# Mutating a minibinder against Endonuclease I

The target is Endonuclease I from a viral metagenome.

Target sequence: MRFFSYFSKTKLFVSLLLSRNYNSITRVLPTKYYSIKTIKQYYYNNNIYYDLYNDFCNCSKECDLNNLNNLTTFSNLKYTKYNNLSAEHIFPQSFTKRYTKANKDMHNIVLTNYYTNNLRSNKKFAHAADKSTAQKFYVPCNYSRGTIARSLAYMKYSYPLLNLSNVIDKDIIMAWNELYPPTELEHKKNNIIFKYQGNKNIFIEDYKKLSTFIKNNYNL

Starting binder sequence: MLNEDGKTKKEEERDEIRDEKLEVLEKLVVIAEKVINDSSSSEEEKEMAKKLIPFLHKLAKKL

This is the structural model for those sequences.
């Protein structure tokens, strides 16, 4: 009878993985990191603002993708004074605080007002919520949903030890990406971030890659 | 003295050491994910990679 040591086999497998890793890795990570204060300045000086809304109800009945043509909602944030802007972590900072580099990744950071940032806190993103569930879930405006999905997928791709299940459901992240494809403003943000930190969000560059990535990696 | 992020010098050094350890674990997760998703990987390799990833997550939580 043969006994096989599980720890011995695992140690050999890890050694094999380490011998492979440098020739097969194609993930492009940031080459520079900045303080949150500096990131806020870069976004403000480049006019890259948008707001995450809490949209509690009837959004599917009253929301319209044509609301993107009604930019006056976004323009209110555009005229907000610098001191009234706050850095919002799309993947919540409370879940990235042990990852200093992840916490400073510009692809995960948007400028919003203090009320929206405080209201979102670390709530899980949802398609809908009512008053009884509003303490647990955050329902962003339609204009933000595609950007949120692609930023969260980027964070999982770049920092695979992060857990998406605390932040957004698997089916929701895929659905928001498909329903709200990248806008010209989102591409502009991606290009500006590339100039500062040296990498792009691949799910903005080719948004159709997100669903396959999520299906394969969401639970890993 | 605190830096721009509100951290002491000791806190910065601790965070840098933790980030270095996390980077090693992240590289292993990426390689394990590639093994799982590669059709040329044996079923034994895929199963070992699937078991390794939860263990790497547990190690990361201790950092």
């Amino acid at each position: 009878m043969r006994f096989f040591s599980y720890f011995s086999k695992t140690k050999l497998f890890v050694s094999l993985l380490l011998s492979r890793n440098y020739n097969s890795i194609t993930r492009v990570l940031p080459t520079k990191y900045y303080s949150i204060k500096t990131i806020k300045q870069y976004y403000y000086n480049n006019n890259i603002y948008y707001d995450l809304y809490n949209d509690f109800c009837n959004c599917s009945k009253e929301c319209d993708l044509n609301n993107l043509n009604n930019l006056t909602t976004f323009s209110n944030l555009k005229y907000t004074k610098y001191n009234n802007l706050s850095a919002e972590h799309i993947f919540p900072q409370s879940f990235t605080k042990r990852y200093t580099k992840a916490n400073k990744d510009m692809h995960n950071i948007v400028l919003t007002n203090y009320y929206t940032n405080n209201l979102r806190s670390n709530k899980k993103f949802a398609h809908a919520a009512d008053k009884s569930t509003a303490q647990k879930f955050y329902v962003p405006c339609n204009y933000s949903r595609g950007t949120i999905a692609r930023s969260l997928a980027y964070m999982k791709y770049s920092y695979p030890l992060l857990n998406l299940s605390n932040v957004i459901d698997k089916d929701i992240i895929m659905a928001w990406n498909e329903l709200y494809p990248p806008t010209e403003l989102e591409h502009k943000k991606n290009n500006i971030i590339f100039k500062y930190q040296g990498n792009k969000n691949i799910f903005i560059e080719d948004y159709k890659k997100l669903s396959t990535f999520i299906k394969n990696n969401y639970n890993l | 003295m605190l830096n721009e992020d509100g951290k002491t010098k000791k806190e910065e050094e601790r965070d840098e050491i933790r980030d270095e350890k996390l980077e090693v674990l992240e590289k292993l997760v990426v390689i394990a994910e590639k093994v799982i998703n590669d059709s040329s990987s044996s079923e034994e390799e895929k199963e070992m990679a699937k078991k390794l990833i939860p263990f790497l997550h547990k190690l990361a939580k201790k950092l």

All structures and outcomes here come from computed predictions of the interface, and no affinity was measured.

## K34E

The K34E mutation improved the modelled interface. Lys34, in the binder's first helix, had hydrogen-bonded to the backbone of target Ser24 and rested against Ile25, whereas Glu34 found no lasting partner. The gains lay elsewhere: binder Glu26 bonded to the backbone of target Leu161, and binder Val35 and Asp38 engaged target Arg20, the latter through a salt bridge. Binder Glu45 and Ala49 left target Phe13. Reversing the charge may have suited a surface bearing Arg20 and Arg27. This mutant became the current lead.

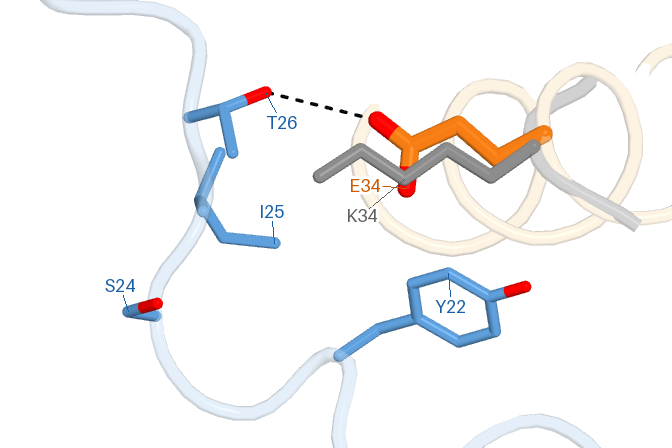
K34E near target Tyr22, Ser24, Ile25 and Thr26, with the old side chain in gray, the new one in orange and target residues in blue. Each close-up shows one of several predicted models, with close polar atoms joined by dashes; the text goes by what most predictions agree on, which may be fewer bonds.

## L25A

L25A was predicted to impair binding severely and was discarded. Binder position 25, in the first helix, only grazed target Leu161 with either side chain, and the salt bridge from binder Asp38 to target Arg20 disappeared. These changes hardly explain so large an effect, though leucine's bulk may have supported the binder's own fold.

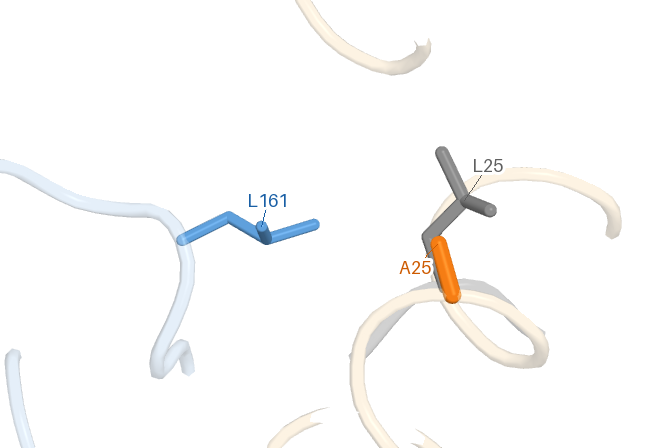
L25A beside target Leu161.

## D19L and N37T

Together, D19L and N37T made the modelled interface deteriorate sharply, so neither was kept. Asp19, in the binder's first helix, had hydrogen-bonded to target Thr100 and to the backbone of Thr100 and Lys101. Leucine, whose side chain cannot form hydrogen bonds, merely leaned on Lys101. Farther along the helix, Thr37 lost the contact Asn37 had made with target Asn216. Either loss could have been responsible.

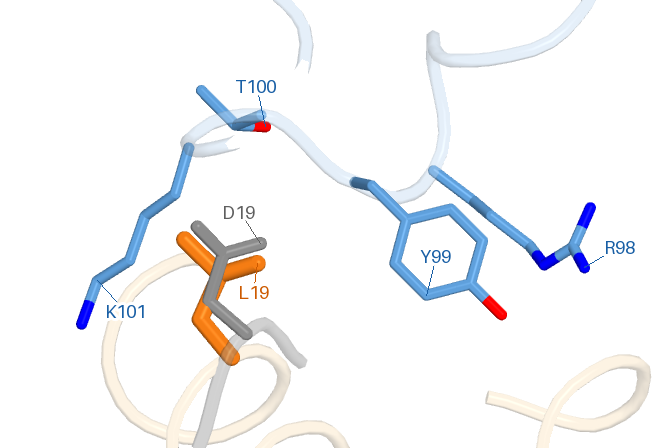
D19L beside target Arg98, Tyr99, Thr100 and Lys101.

## D15E and M48R

The mutant carrying D15E and M48R was expected to hurt binding greatly and was rejected. In the binder's first helix, Glu15 loosened the contact Asp15 had made with target Thr100. In the second, Arg48 lay against target Phe13, where Met48 had only brushed Lys9. Binder Leu28 and Leu52 reached target Val14, but backbone hydrogen bonds to target Lys101 and Leu161 were lost. Added packing perhaps failed to repay those losses, although the two mutations could not be judged separately.

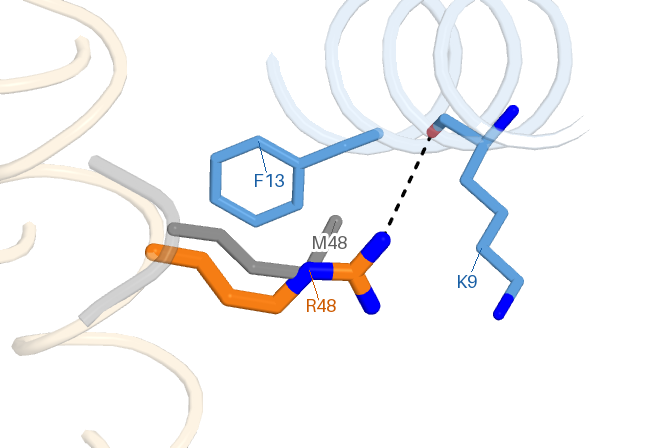
M48R near target Lys9 and Phe13.

## L22F and E33S

With L22F and E33S, both in the binder's first helix, the modelled interface improved. Leu22 had touched target Tyr99, and the broader phenylalanine covered Arg98 as well. Ser33 gave up Glu33's salt bridge to target Arg27 and sat only loosely by Asn217 and Leu220. Binder Glu26 traded its hydrogen bond to the backbone of target Leu161 for one to Tyr99. An aromatic ring plausibly suited the neighboring arginine and tyrosine, but the credit belonged to the pair. Both mutations joined K34E in the current lead.

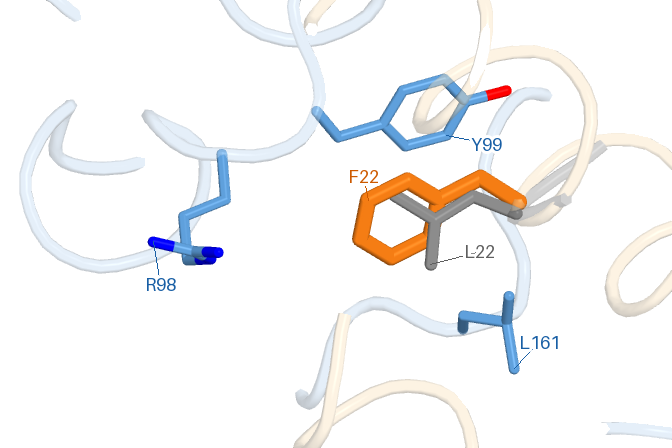
L22F with target Arg98, Tyr99 and Leu161.

## L25W and H57F

Combining L25W with H57F was predicted to impair binding drastically, and the current lead stood. Binder Leu25 had rested on target Leu161. His57, in the binder's second helix, had touched target Leu161 and Leu220 and hydrogen-bonded to their backbones. The mutant could not be placed reliably on the target, so its contacts were unknown. Tryptophan may have been too bulky, and phenylalanine lacks histidine's hydrogen-bonding nitrogens; either could have mattered.

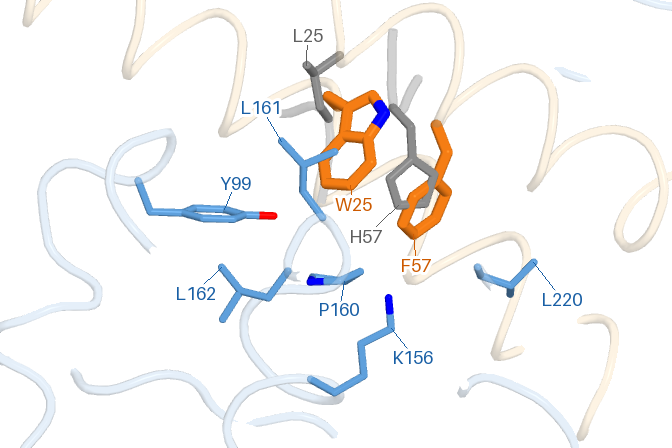
L25W and H57F near target Tyr99, Pro160, Leu161 and Leu220.

## D19E and L25F

The modelled interface deteriorated greatly with D19E and L25F, and the pair was dropped. Binder Glu19 still bonded to target Thr100 but lost aspartate's hold on Tyr99 and the Lys101 backbone. Phe25 touched target Leu161 as leucine had, while binder Val29 lost that residue and Glu26 lost target Tyr159. The larger side chains may have displaced their neighbors.

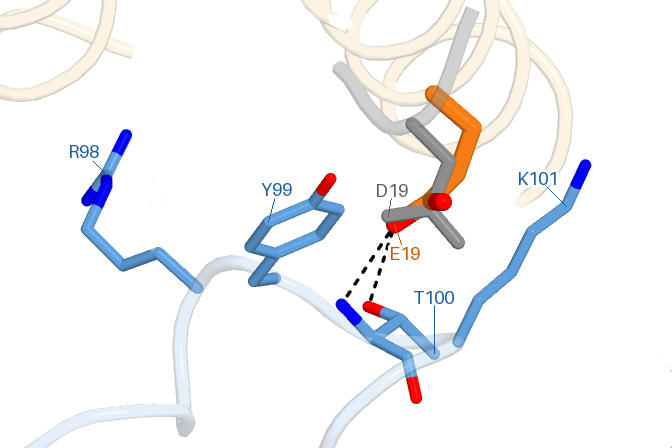
D19E, from the double mutant, beside target Arg98, Tyr99, Thr100 and Lys101.

## D19E

Alone, D19E was also expected to hurt, though less, and it was not kept. Binder Glu19 preserved the backbone hydrogen bonds to target Thr100 and Lys101 but left Tyr99. Despite gains elsewhere, binder Arg18 lost its bond to the backbone of target Arg98, and Glu4 its bond to target Thr38. The extra methylene probably altered the spacing along this stretch. Comparison with the preceding mutant suggested that L25F had added harm of its own.

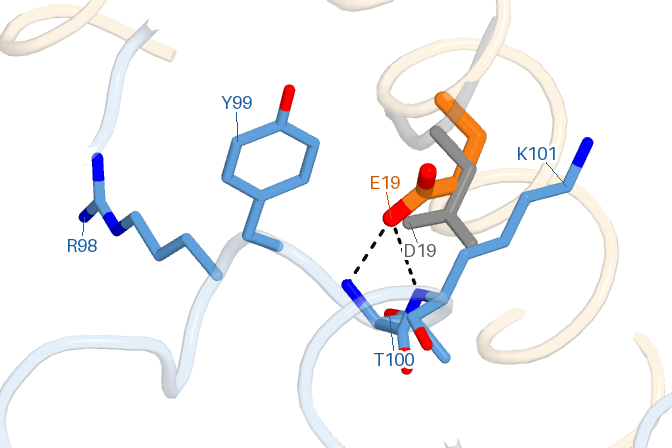
D19E, as a single mutation, beside target Arg98, Tyr99, Thr100 and Lys101.

## L63R

L63R was predicted to impair binding and was set aside. The backbone of Leu63, at the binder's C-terminus, had hydrogen-bonded to target Arg98, but Arg63 made no persistent contact. Binder Asp19 also lost target Tyr99 and the Lys101 backbone. Repulsion between the arginines may have pushed the terminus away.

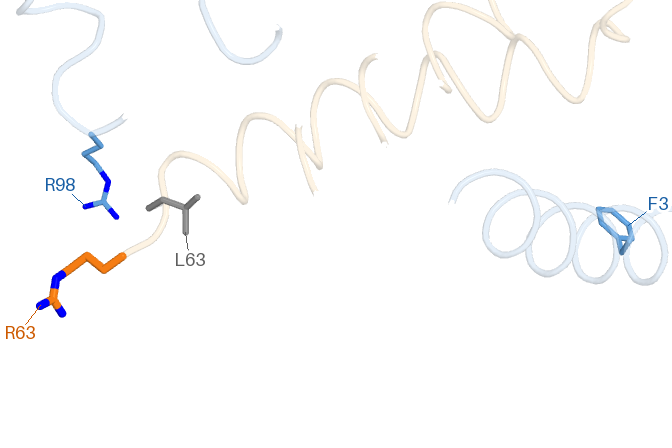
L63R with target Phe3 and Arg98.

## L52T

The modelled interface was essentially unchanged by L52T, so the current lead kept leucine. In the binder's second helix, Leu52 had lain against target Val14, and the smaller, more polar threonine met Phe13 instead. One contact apparently stood in for the other.

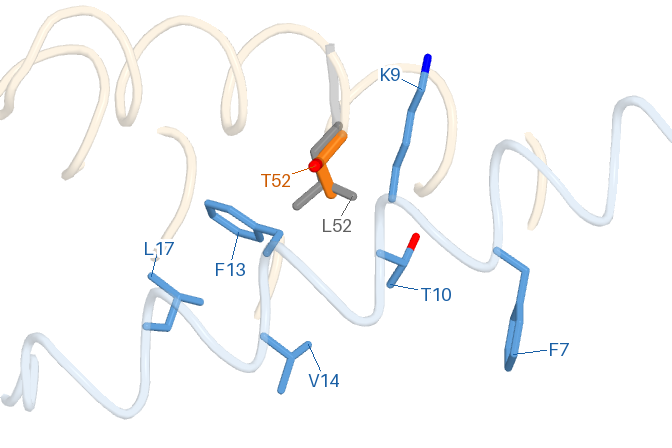
L52T facing target Thr10, Phe13, Val14 and Leu17.

## R18M

R18M made the modelled interface deteriorate and was rejected. Arg18, in the binder's first helix, had lain along target Arg98 and hydrogen-bonded to its backbone despite their like charges. Methionine only skimmed that residue, and binder Asp19 lost its bond to the backbone of target Lys101. Arginine's hydrogen bond and packing seemed worth more than relief from repulsion.

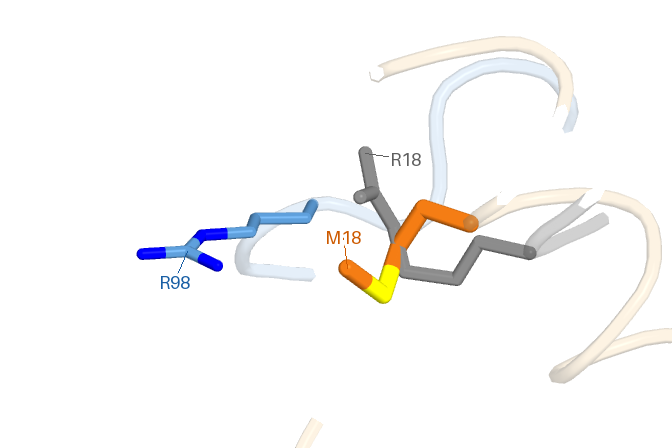
R18M beside target Arg98.

## I36V

Predicted binding hardly moved with I36V, which was not adopted. Both side chains, in the binder's first helix, touched target Leu220, suggesting that isoleucine's extra carbon was dispensable. Binder Asn37 gained a hydrogen bond to target Asn217, while Leu52 left target Val14.

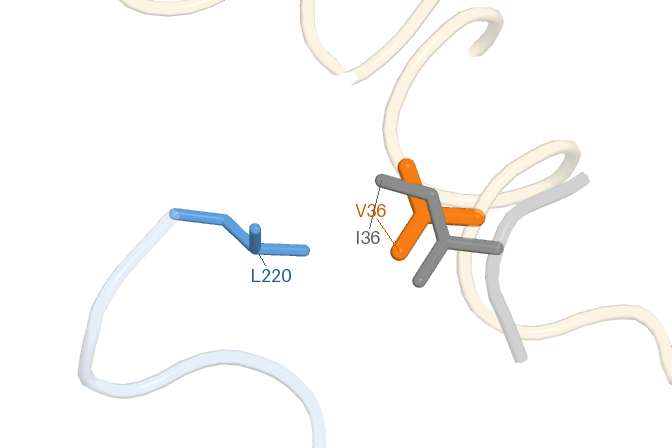
I36V beside target Leu220.

## L52F

L52F was expected neither to help nor to hurt appreciably, and leucine again stayed. Binder Phe52 exchanged target Val14 for Thr10 and Phe13, while binder Met48 and Phe55 reached target Leu16 and Tyr6. Since threonine had fared similarly, this position appeared tolerant of size, and extra contacts did not guarantee a better prediction.

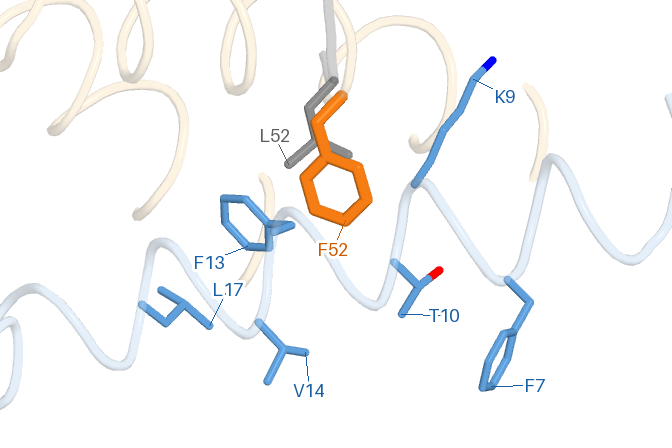
L52F facing target Thr10, Phe13, Val14 and Leu17.

## E26D

Shortening binder Glu26 through E26D was predicted to improve binding. From the first helix, aspartate retained the hydrogen bond to target Tyr99 and the contacts with Tyr159, Pro160 and Leu161, and added a hydrogen bond to the Leu161 backbone. Binder Ser33 also bonded to target Asn217. The shorter side chain probably placed its carboxylate where it could serve Tyr99 and Leu161 at once. The mutation entered the current lead.

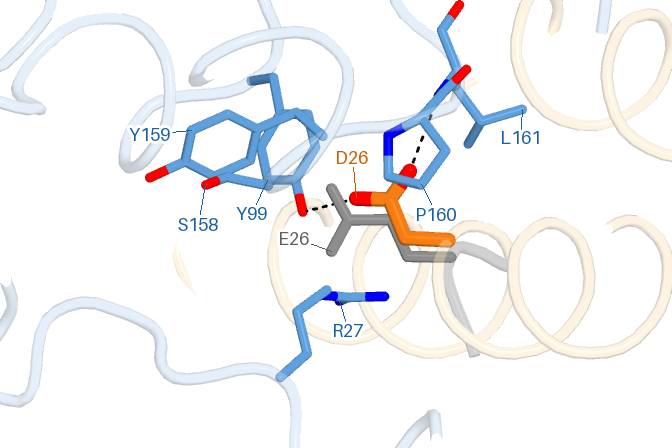
E26D among target Tyr99, Tyr159, Pro160 and Leu161.

## E34D

E34D left the modelled interface about the same and was not carried forward. Binder Glu34 had by now settled against target Asn23, and aspartate added a hydrogen bond to it. That bond may have gained little over bonding to water.

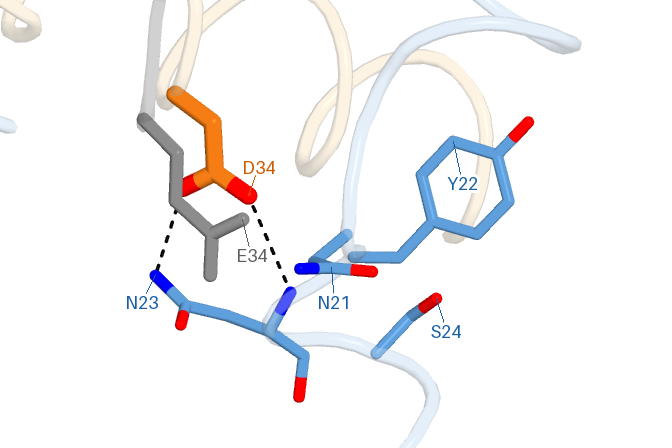
E34D near target Asn21, Tyr22, Asn23 and Ser24.

## The resulting design

The best design overall carried L22F, E26D, E33S and K34E. Its interface was modelled with confidence, and it was predicted to bind far better than the starting binder.

Final binder sequence: MLNEDGKTKKEEERDEIRDEKFEVLDKLVVIASEVINDSSSSEEEKEMAKKLIPFLHKLAKKL

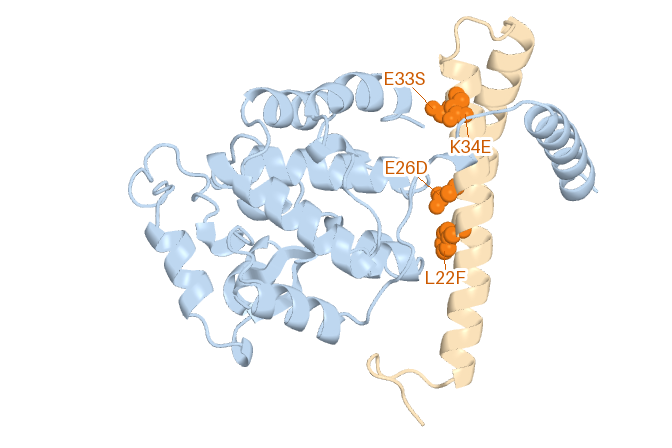
The whole final complex, with the target in pale blue, the binder in pale orange and the side chains that differ from the start as orange spheres.

## What this target wants from a binder

The predictions favored a binder that held two target stretches, Arg98 to Lys101 and Tyr159 to Leu161. On the binder, this meant arginine at 18 and short carboxylates at 19 and 26, all hydrogen-bonding to target backbone, with leucine at 25 and an undisturbed Leu63 terminus. Phe22 and Ser33 were favored as a pair, and either acidic residue served at 34. His57 linked target Leu161 and Leu220, although its contribution was never isolated. Hydrophobic contacts with target Phe13, Val14 and Leu220 completed the interface, and binder positions 36 and 52 tolerated the substitutions tried.

The predictions argued against lengthening Asp19, removing the hydrogen-bonding group at 18 and placing arginine at 63 near target Arg98. Every mutant that replaced Leu25, with a smaller or a larger residue, fared much worse, as did the pairs D19L with N37T and D15E with M48R. Where a carboxylate met target backbone, the modelled interface depended on its reach as well as its charge.